The target was a DUF433 domain-containing protein from the Terrabacteria group.

Target sequence: MIARQPGIRRGRPILAGTSVSVNRIVRWHKQGIAPEEIGRRIGHVSIAQIYAALTYYHANREAVEADMAGEDEEADRLEQEWYEAERGQR

Starting nanobody sequence: QWQLVESGGGLVQAGGSLRLSCTASGEWFQINKMGWYRQTAGNEREWVAHIRDNGTTKYADSVKGRFTISRDNAKNTVYLQMNSLKPEDTAVYYCATIEYEDGLTVSWGQGTPVTVSS

In silico complex, binder last:
């Protein structure tokens, strides 16, 4: 149920056959959103897939936490690069 | 579909305070980084602050200690408390949502003008 695919979510863990990342599900989970509600918000995944992502997270907590932190740092760097490029184009 | 609506701008004397609000539509707000940018006449937009889904904040050096960003996920709202305002803070303030997972996507509100008179 959990897979990695080049070109989807930069190779991060996803629900197999979708583009929904484990990280995205975990971010809602950490805010206390119930698995059933997470599934409703996404709309095209099963409750079994949501629980598979949460099981993966709890079995790999340190690695997933580090990956989410790295994702955040990369996003900040890309935002700064985008921001400087937009300013430089004026 | 993202819709961001800013409010709370206005005219204030130097040393005063304003609180900006930005309400987002959609349930995905809660997992996105939210931020404030500002743009003065004749200049490019300047980053002001951001707040992550986990509550972690970061500020531009020019506003540290004076501005506070916060969020209320139940209301899909992000705030910018601006204290000790200076004439140099005069700008149009834009709320932004920053999404990374499919590459970098930045979505903007319409802006709320702030004027700080001396």
């Amino acid at each position: 149920m959990i897979a990695r695919q080049p070109g989807i979510r930069r190779g991060r863990p996803i629900l197999a056959g979708t583009s929904v990342s484990v990280n995205r599900i975990v971010r809602w989970h950490k805010q206390g959103i119930a698995p059933e509600e997470i599934g409703r918000r996404i709309g095209h995944v099963s409750i079994a897939q949501i629980y598979a992502a949460l099981t993966y997270y709890h079995a790999n907590r340190e690695a997933v936490e580090a990956d989410m932190a790295g994702e955040d740092e990369e996003a900040d760097r890309l935002e700064q690069e985008w921001y400087e490029a937009e300013r430089g184009q004026r | 579909q993202w819709q961001l609506v800013e409010s709370g701008g206005g005219l204030v004397q130097a040393g005063g305070s304003l609180r900006l609000s930005c309400t987002a539509s959609g349930e995905w707000f809660q997992i996105n980084k939210m931020g404030w940018y500002r743009q003065t006449a004749g200049n490019e937009r300047e980053w002001v602050a951001h707040i992550r889904d986990n509550g972690t904040t970061k500020y531009a050096d020019s506003v540290k200690g004076r501005f506070t960003i916060s969020r209320d996920n139940a209301k899909n709202t992000v705030y910018l408390q601006m204290n000790s305002l200076k004439p140099e803070d005069t700008a149009v303030y834009y709320c932004a949502t920053i999404e990374y997972e499919d590459g970098l996507t930045v979505s903007w509100g319409q802006g709320t003008p702030v004027t700080v008179s001396s």

All structures, and each mutation's effect on binding, were computed rather than measured.

Trial 1 changed R to F at position 52 (CDR2) and L to V at position 104 (CDR3), numbering the nanobody sequentially. The variant scored below the start. Binder R52 had formed salt bridges with target D72 and D76, which phenylalanine cannot do, and binder L104 had rested against target E79 and W82. With no reliable pose for the variant, the cause remained open.

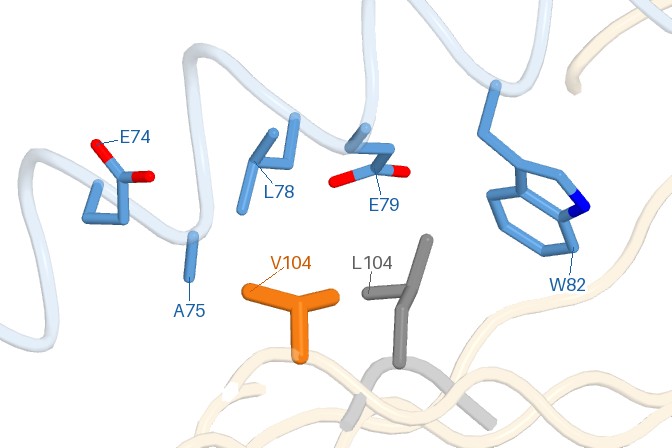
L to V at position 104, with the old side chain gray, the new one orange and target residues, including E79 and W82, blue. The close-ups each come from a single predicted structure, whose polar contacts are dashed; only those that persist from model to model count as bonds in the text.

Trial 2 changed Q to Y at position 30 (CDR1) and E to Y at position 99 (CDR3), and scored level with the start. Binder Y30 lay against target R27, W28 and Q31, while position 99 went from slight contact to none that lasted. Binder E27 lost its salt bridge to target R40, perhaps offsetting the added packing.

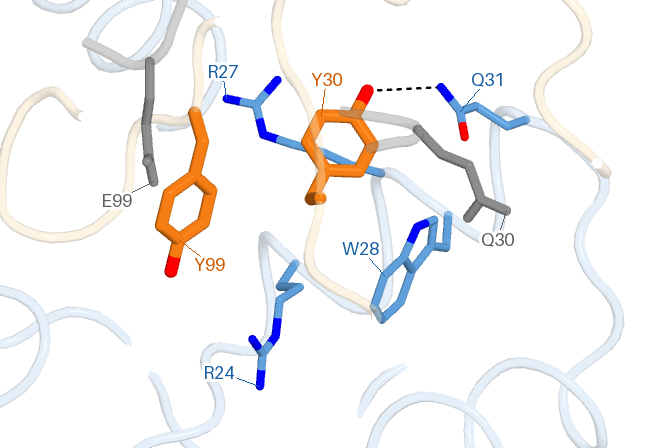
Q to Y at position 30 and E to Y at position 99 near target R24, R27, W28 and Q31, with the old binder overlaid on the new pose.

In trial 3, I to L at position 98 and D to K at position 102, both in CDR3, left predicted binding about unchanged. Leucine met target E79 as isoleucine had. Lysine gave up a salt bridge to target R9, suggesting that this pairing was dispensable.

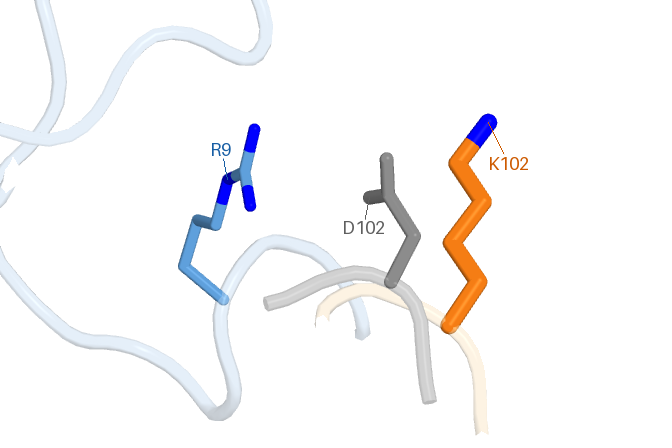
D to K at position 102, with target R9.

Trial 4, R to P at position 52, was predicted to destabilize the complex. The variant could not be placed reliably, but proline lacks the charge that suited target D72 and D76, and it also constrains the backbone. Either effect could have contributed.

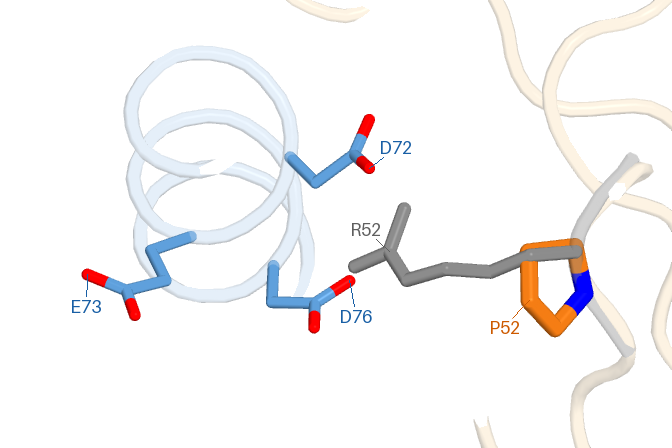
R to P at position 52, overlaid on the earlier pose near target D72, E73 and D76.

Trial 5 changed E to F at position 27 and W to D at position 28, both in CDR1, and scored about the same as the start, still the running best. Binder F27 lost the salt bridge to target R40 and only grazed the surface. Binder W28 had packed against target R24, W28 and I42, whereas aspartate formed a salt bridge with that arginine. Charge pairing could apparently substitute for aromatic bulk.

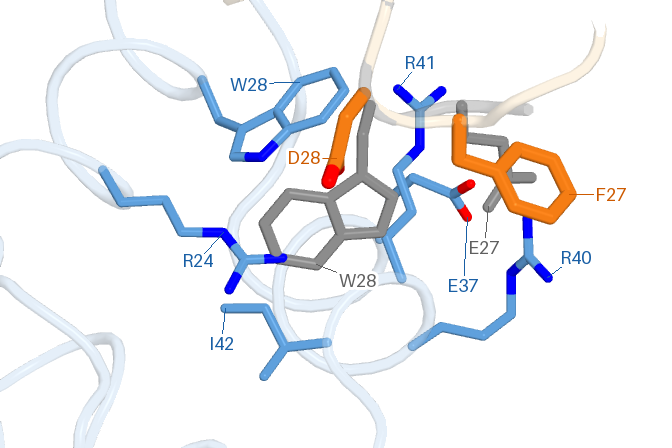
E to F at position 27 and W to D at position 28, with target residues including R24, W28, R40 and I42.

Trial 6, K to R at position 33 (CDR1), scored far above the start and became the running best. Arginine kept lysine's salt bridges to target D76 and E79, reached both the side chain and backbone of target D72, and packed against target A75 and E79. Its longer reach and broad guanidinium group probably suited this acidic helix. The pose also shifted, bringing new framework contacts with target W82, Y83 and E86.

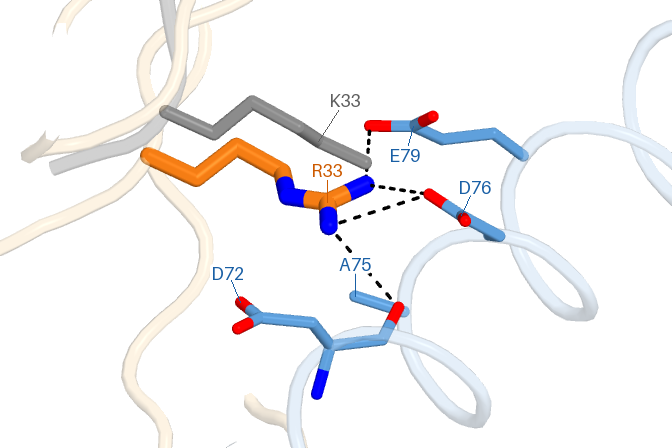
K to R at position 33, with target D72, A75, D76 and E79.

Trial 7 changed W to Q at position 28 and I to Q at position 31 (CDR1). By the model, the variant was far less likely to bind. Both original residues had packed against target R24 and W28, and no dependable pose emerged without them. Since position 28 had tolerated a polar residue earlier, losing the hydrophobic isoleucine was the likelier cause.

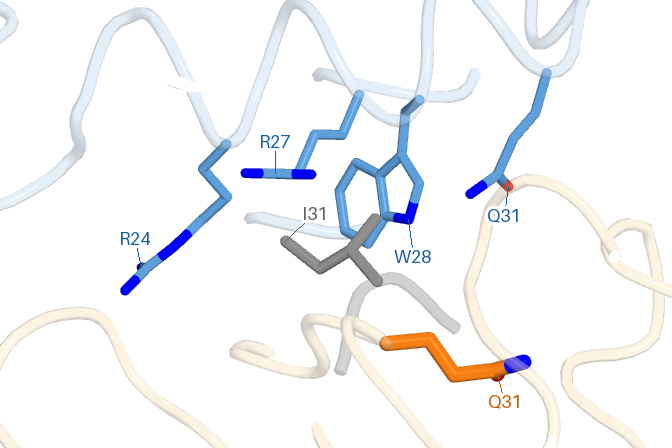
I to Q at position 31, with target R24, R27, W28 and Q31.

Trial 8, Y to L at position 100 and E to G at position 101 in CDR3, scored far below the running best. Leucine still touched target E71 but lost tyrosine's hydrogen bond to target D72. Glycine made a backbone hydrogen bond to target E71 but gave up salt bridges to target R9 and R24. Binder W28 also lost its packing, and the mutations' effects could not be separated.

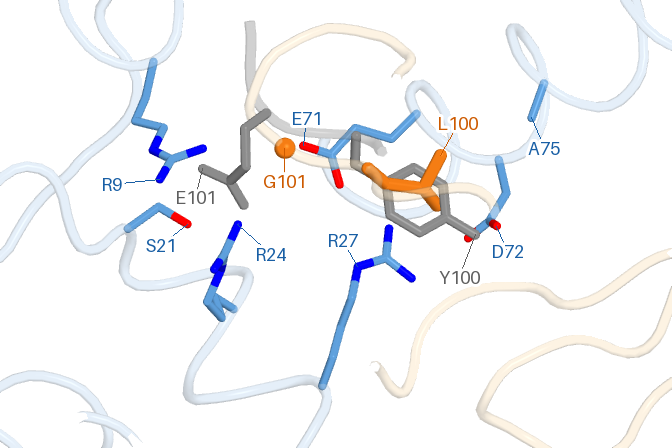
Y to L at position 100 and E to G at position 101, with target residues including R9, R24, E71 and D72.

In trial 9, I to N at position 31 was predicted to destabilize the complex greatly. Isoleucine had nestled against target R24, R27 and W28, whereas asparagine only brushed target W28 and Q31 in a shifted pose. This single mutation suggested that the target's indole ring and arginine stems favored a hydrophobic partner.

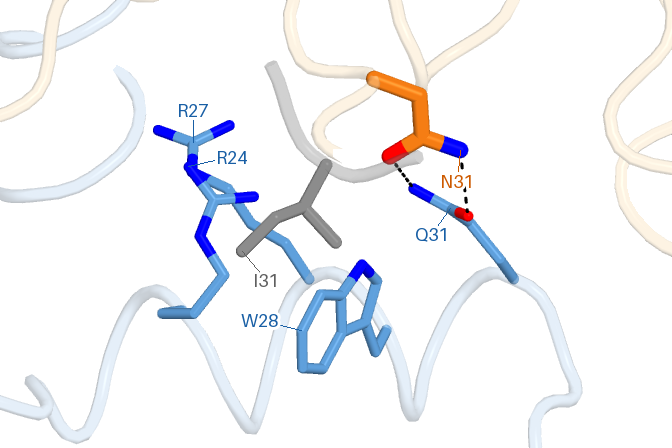
I to N at position 31, with target R24, R27, W28 and Q31.

Trial 10 changed Q to L at position 30 and L to D at position 104, and scored below the running best. Position 30 kept its backbone hydrogen bond to target Q31. Binder L104 had been lying against target E74 and A75, and aspartate put a negative charge beside that glutamate, making repulsion a plausible cause.

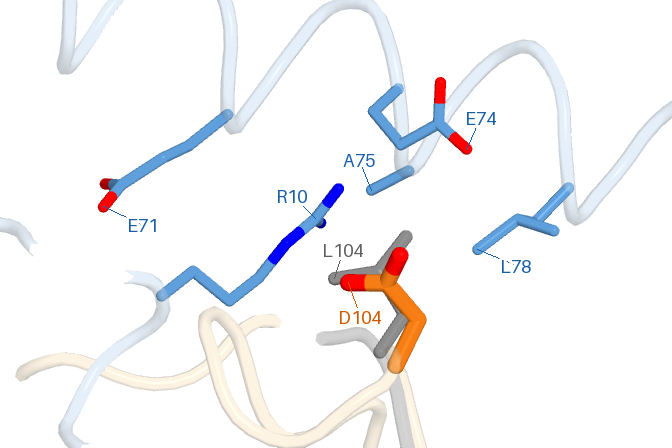
L to D at position 104, with target residues including E74, A75 and L78.

Trial 11 changed R to K at position 33 and L to H at position 104, making binding less likely by the model. Lysine retained salt bridges to target D76 and E79 but no longer reached D72, while histidine packed against target E74 and L78. The result fitted the earlier preference for arginine, although histidine may have contributed.

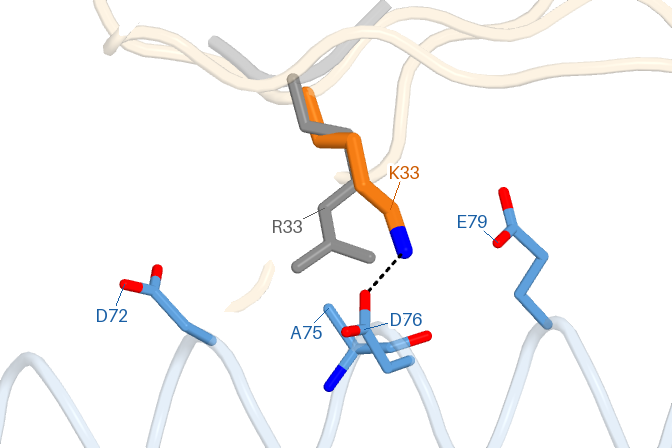
R to K at position 33, with target D72, A75, D76 and E79.

Trial 12, Q to V at position 30 and Y to W at position 100, scored below the running best. Valine touched target W28 and tryptophan reached target A75, but the old hydrogen bonds to target Q31 and D72 disappeared. The pose shifted, and binder R33 lost its salt bridge to target D72. The new packing apparently did not compensate.

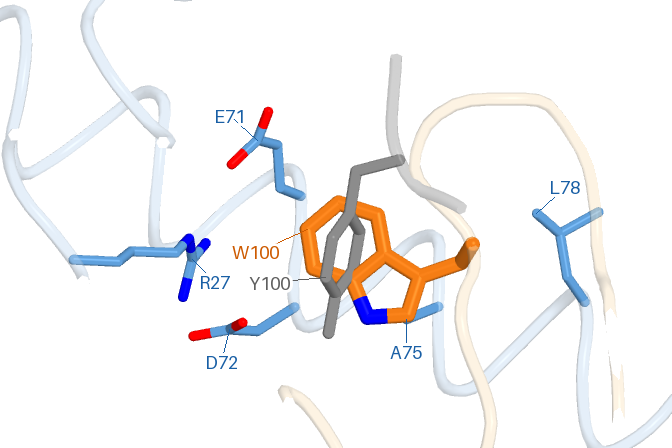
Y to W at position 100, with target residues including R27, E71, D72 and A75.

In trial 13, R to H at position 33 and L to Y at position 104 were predicted to destabilize the complex severely. Histidine, shorter and mostly neutral, hydrogen-bonded to target D76 but formed none of arginine's salt bridges. Tyrosine spread across target E71, E74, A75 and L78 as the pose moved. Lost charge was a likely cause, though tyrosine's bulk could also have mattered.

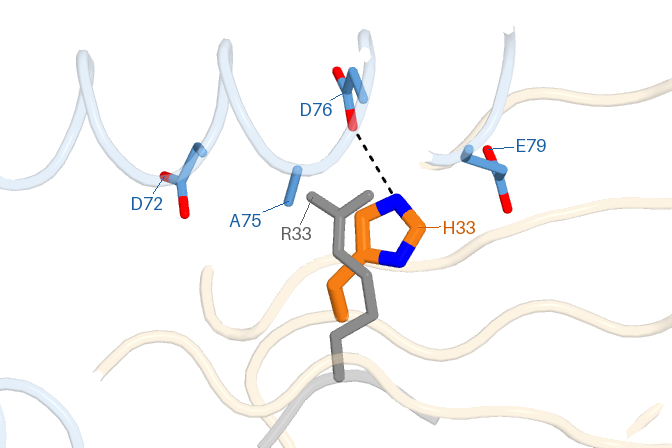
R to H at position 33, with target D72, A75, D76 and E79.

Trial 14 changed W to D at position 28 and Y to Q at position 100. It scored above the running best and replaced it. Binder D28 traded aromatic packing for a salt bridge to target R24 and a hydrogen bond to target W28. Binder Q100 preserved the hydrogen bond to target D72 and added one to the backbone of target E71. Both seemed to suit their polar neighbors, but neither could be credited alone.

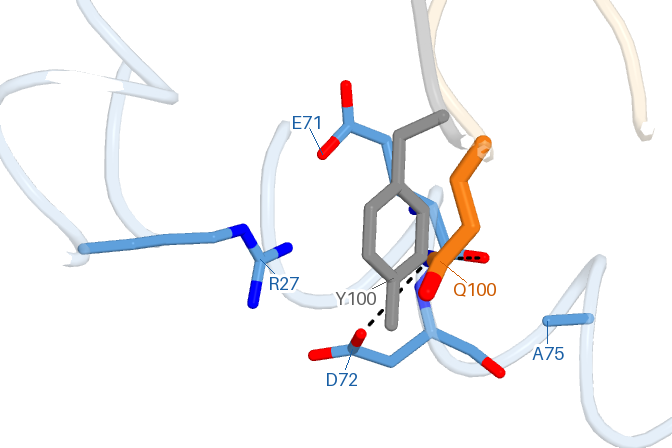
Y to Q at position 100, with target R27, E71, D72 and A75.

Trial 15, D to L at position 53 (CDR2), made the design far less likely to bind, by the model. Aspartate had formed a salt bridge with target R27 and a backbone hydrogen bond with target Q31. The variant's pose was uncertain, but leucine's inability to pair with arginine offered a likely explanation.

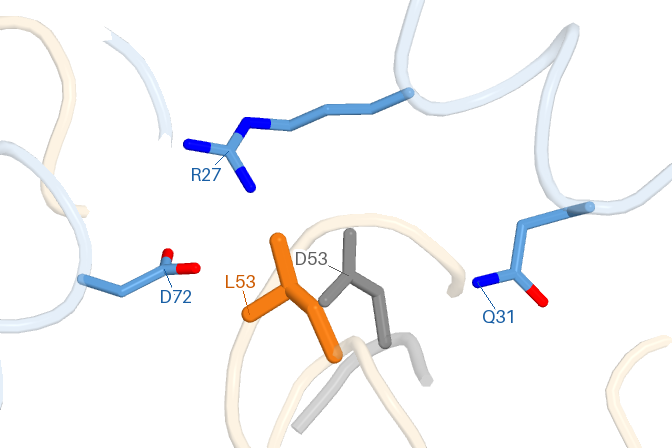
D to L at position 53, with target R27, Q31 and D72.

Trial 16 changed E to G at position 27 and K to D at position 58 (CDR2). The pair was predicted to stabilize the complex and was kept. Binder E27 had only skimmed target W28 and R41, and binder K58 had formed a salt bridge with target D76. Neither replacement made lasting contact, so local contacts did not explain the gain. Elsewhere, binder Q30 gained hydrogen bonds to target Q31 and R41, and binder W47 settled against target Y83.

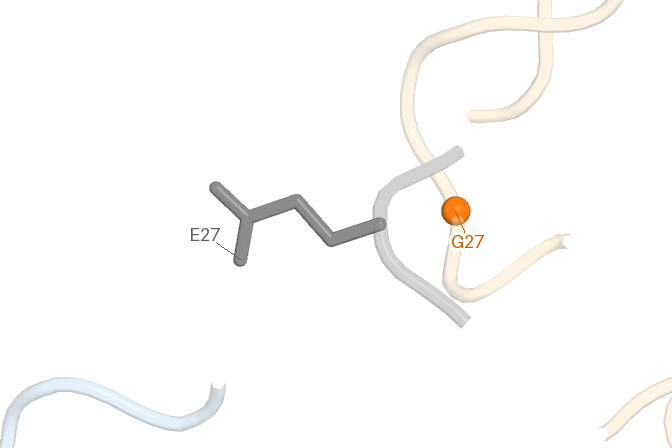
E to G at position 27, with the old binder overlaid on the new pose and no target residue near enough to draw.

The best design overall came from trial 16 and scored far above the start. It carried E to G at position 27, W to D at 28, K to R at 33, K to D at 58 and Y to Q at 100.

Final sequence: QWQLVESGGGLVQAGGSLRLSCTASGGDFQINRMGWYRQTAGNEREWVAHIRDNGTTDYADSVKGRFTISRDNAKNTVYLQMNSLKPEDTAVYYCATIEQEDGLTVSWGQGTPVTVSS

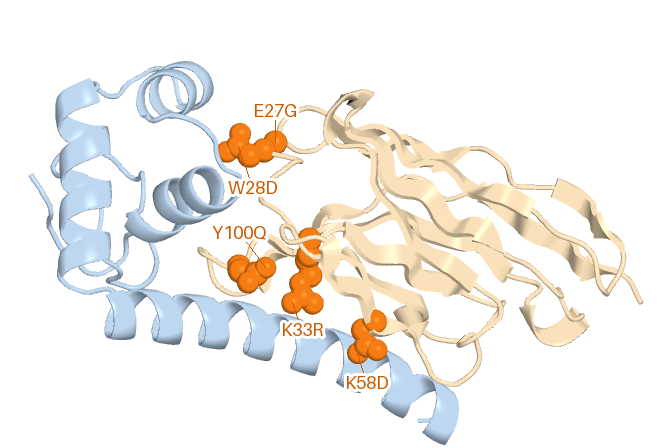
The final complex, with the target pale blue, the binder pale orange and side chains differing from the start as orange spheres.

Against this target, the predictions favored positive charge facing the acidic helix around D72, D76 and E79, supplied by arginines at binder positions 33 and 52. Facing target R27 and W28, they favored hydrophobic isoleucine at position 31 and acidic aspartate at 53. Paired mutations gave more tentative support to a hydrogen-bonding glutamine at 100, leucine at 104, and acidic residues at 28 and 101 facing target R24 and R9. Binder framework residues, including Y37, W47 and W108, completed the modelled interface against target W82 and Y83.

The predictions disfavored polar residues at binder position 31, replacing either arginine, and removing the charge at 53. Less certainly, they also disfavored glycine at 101, losing the hydrogen bond at 100, and placing an acid at 104 beside target E74.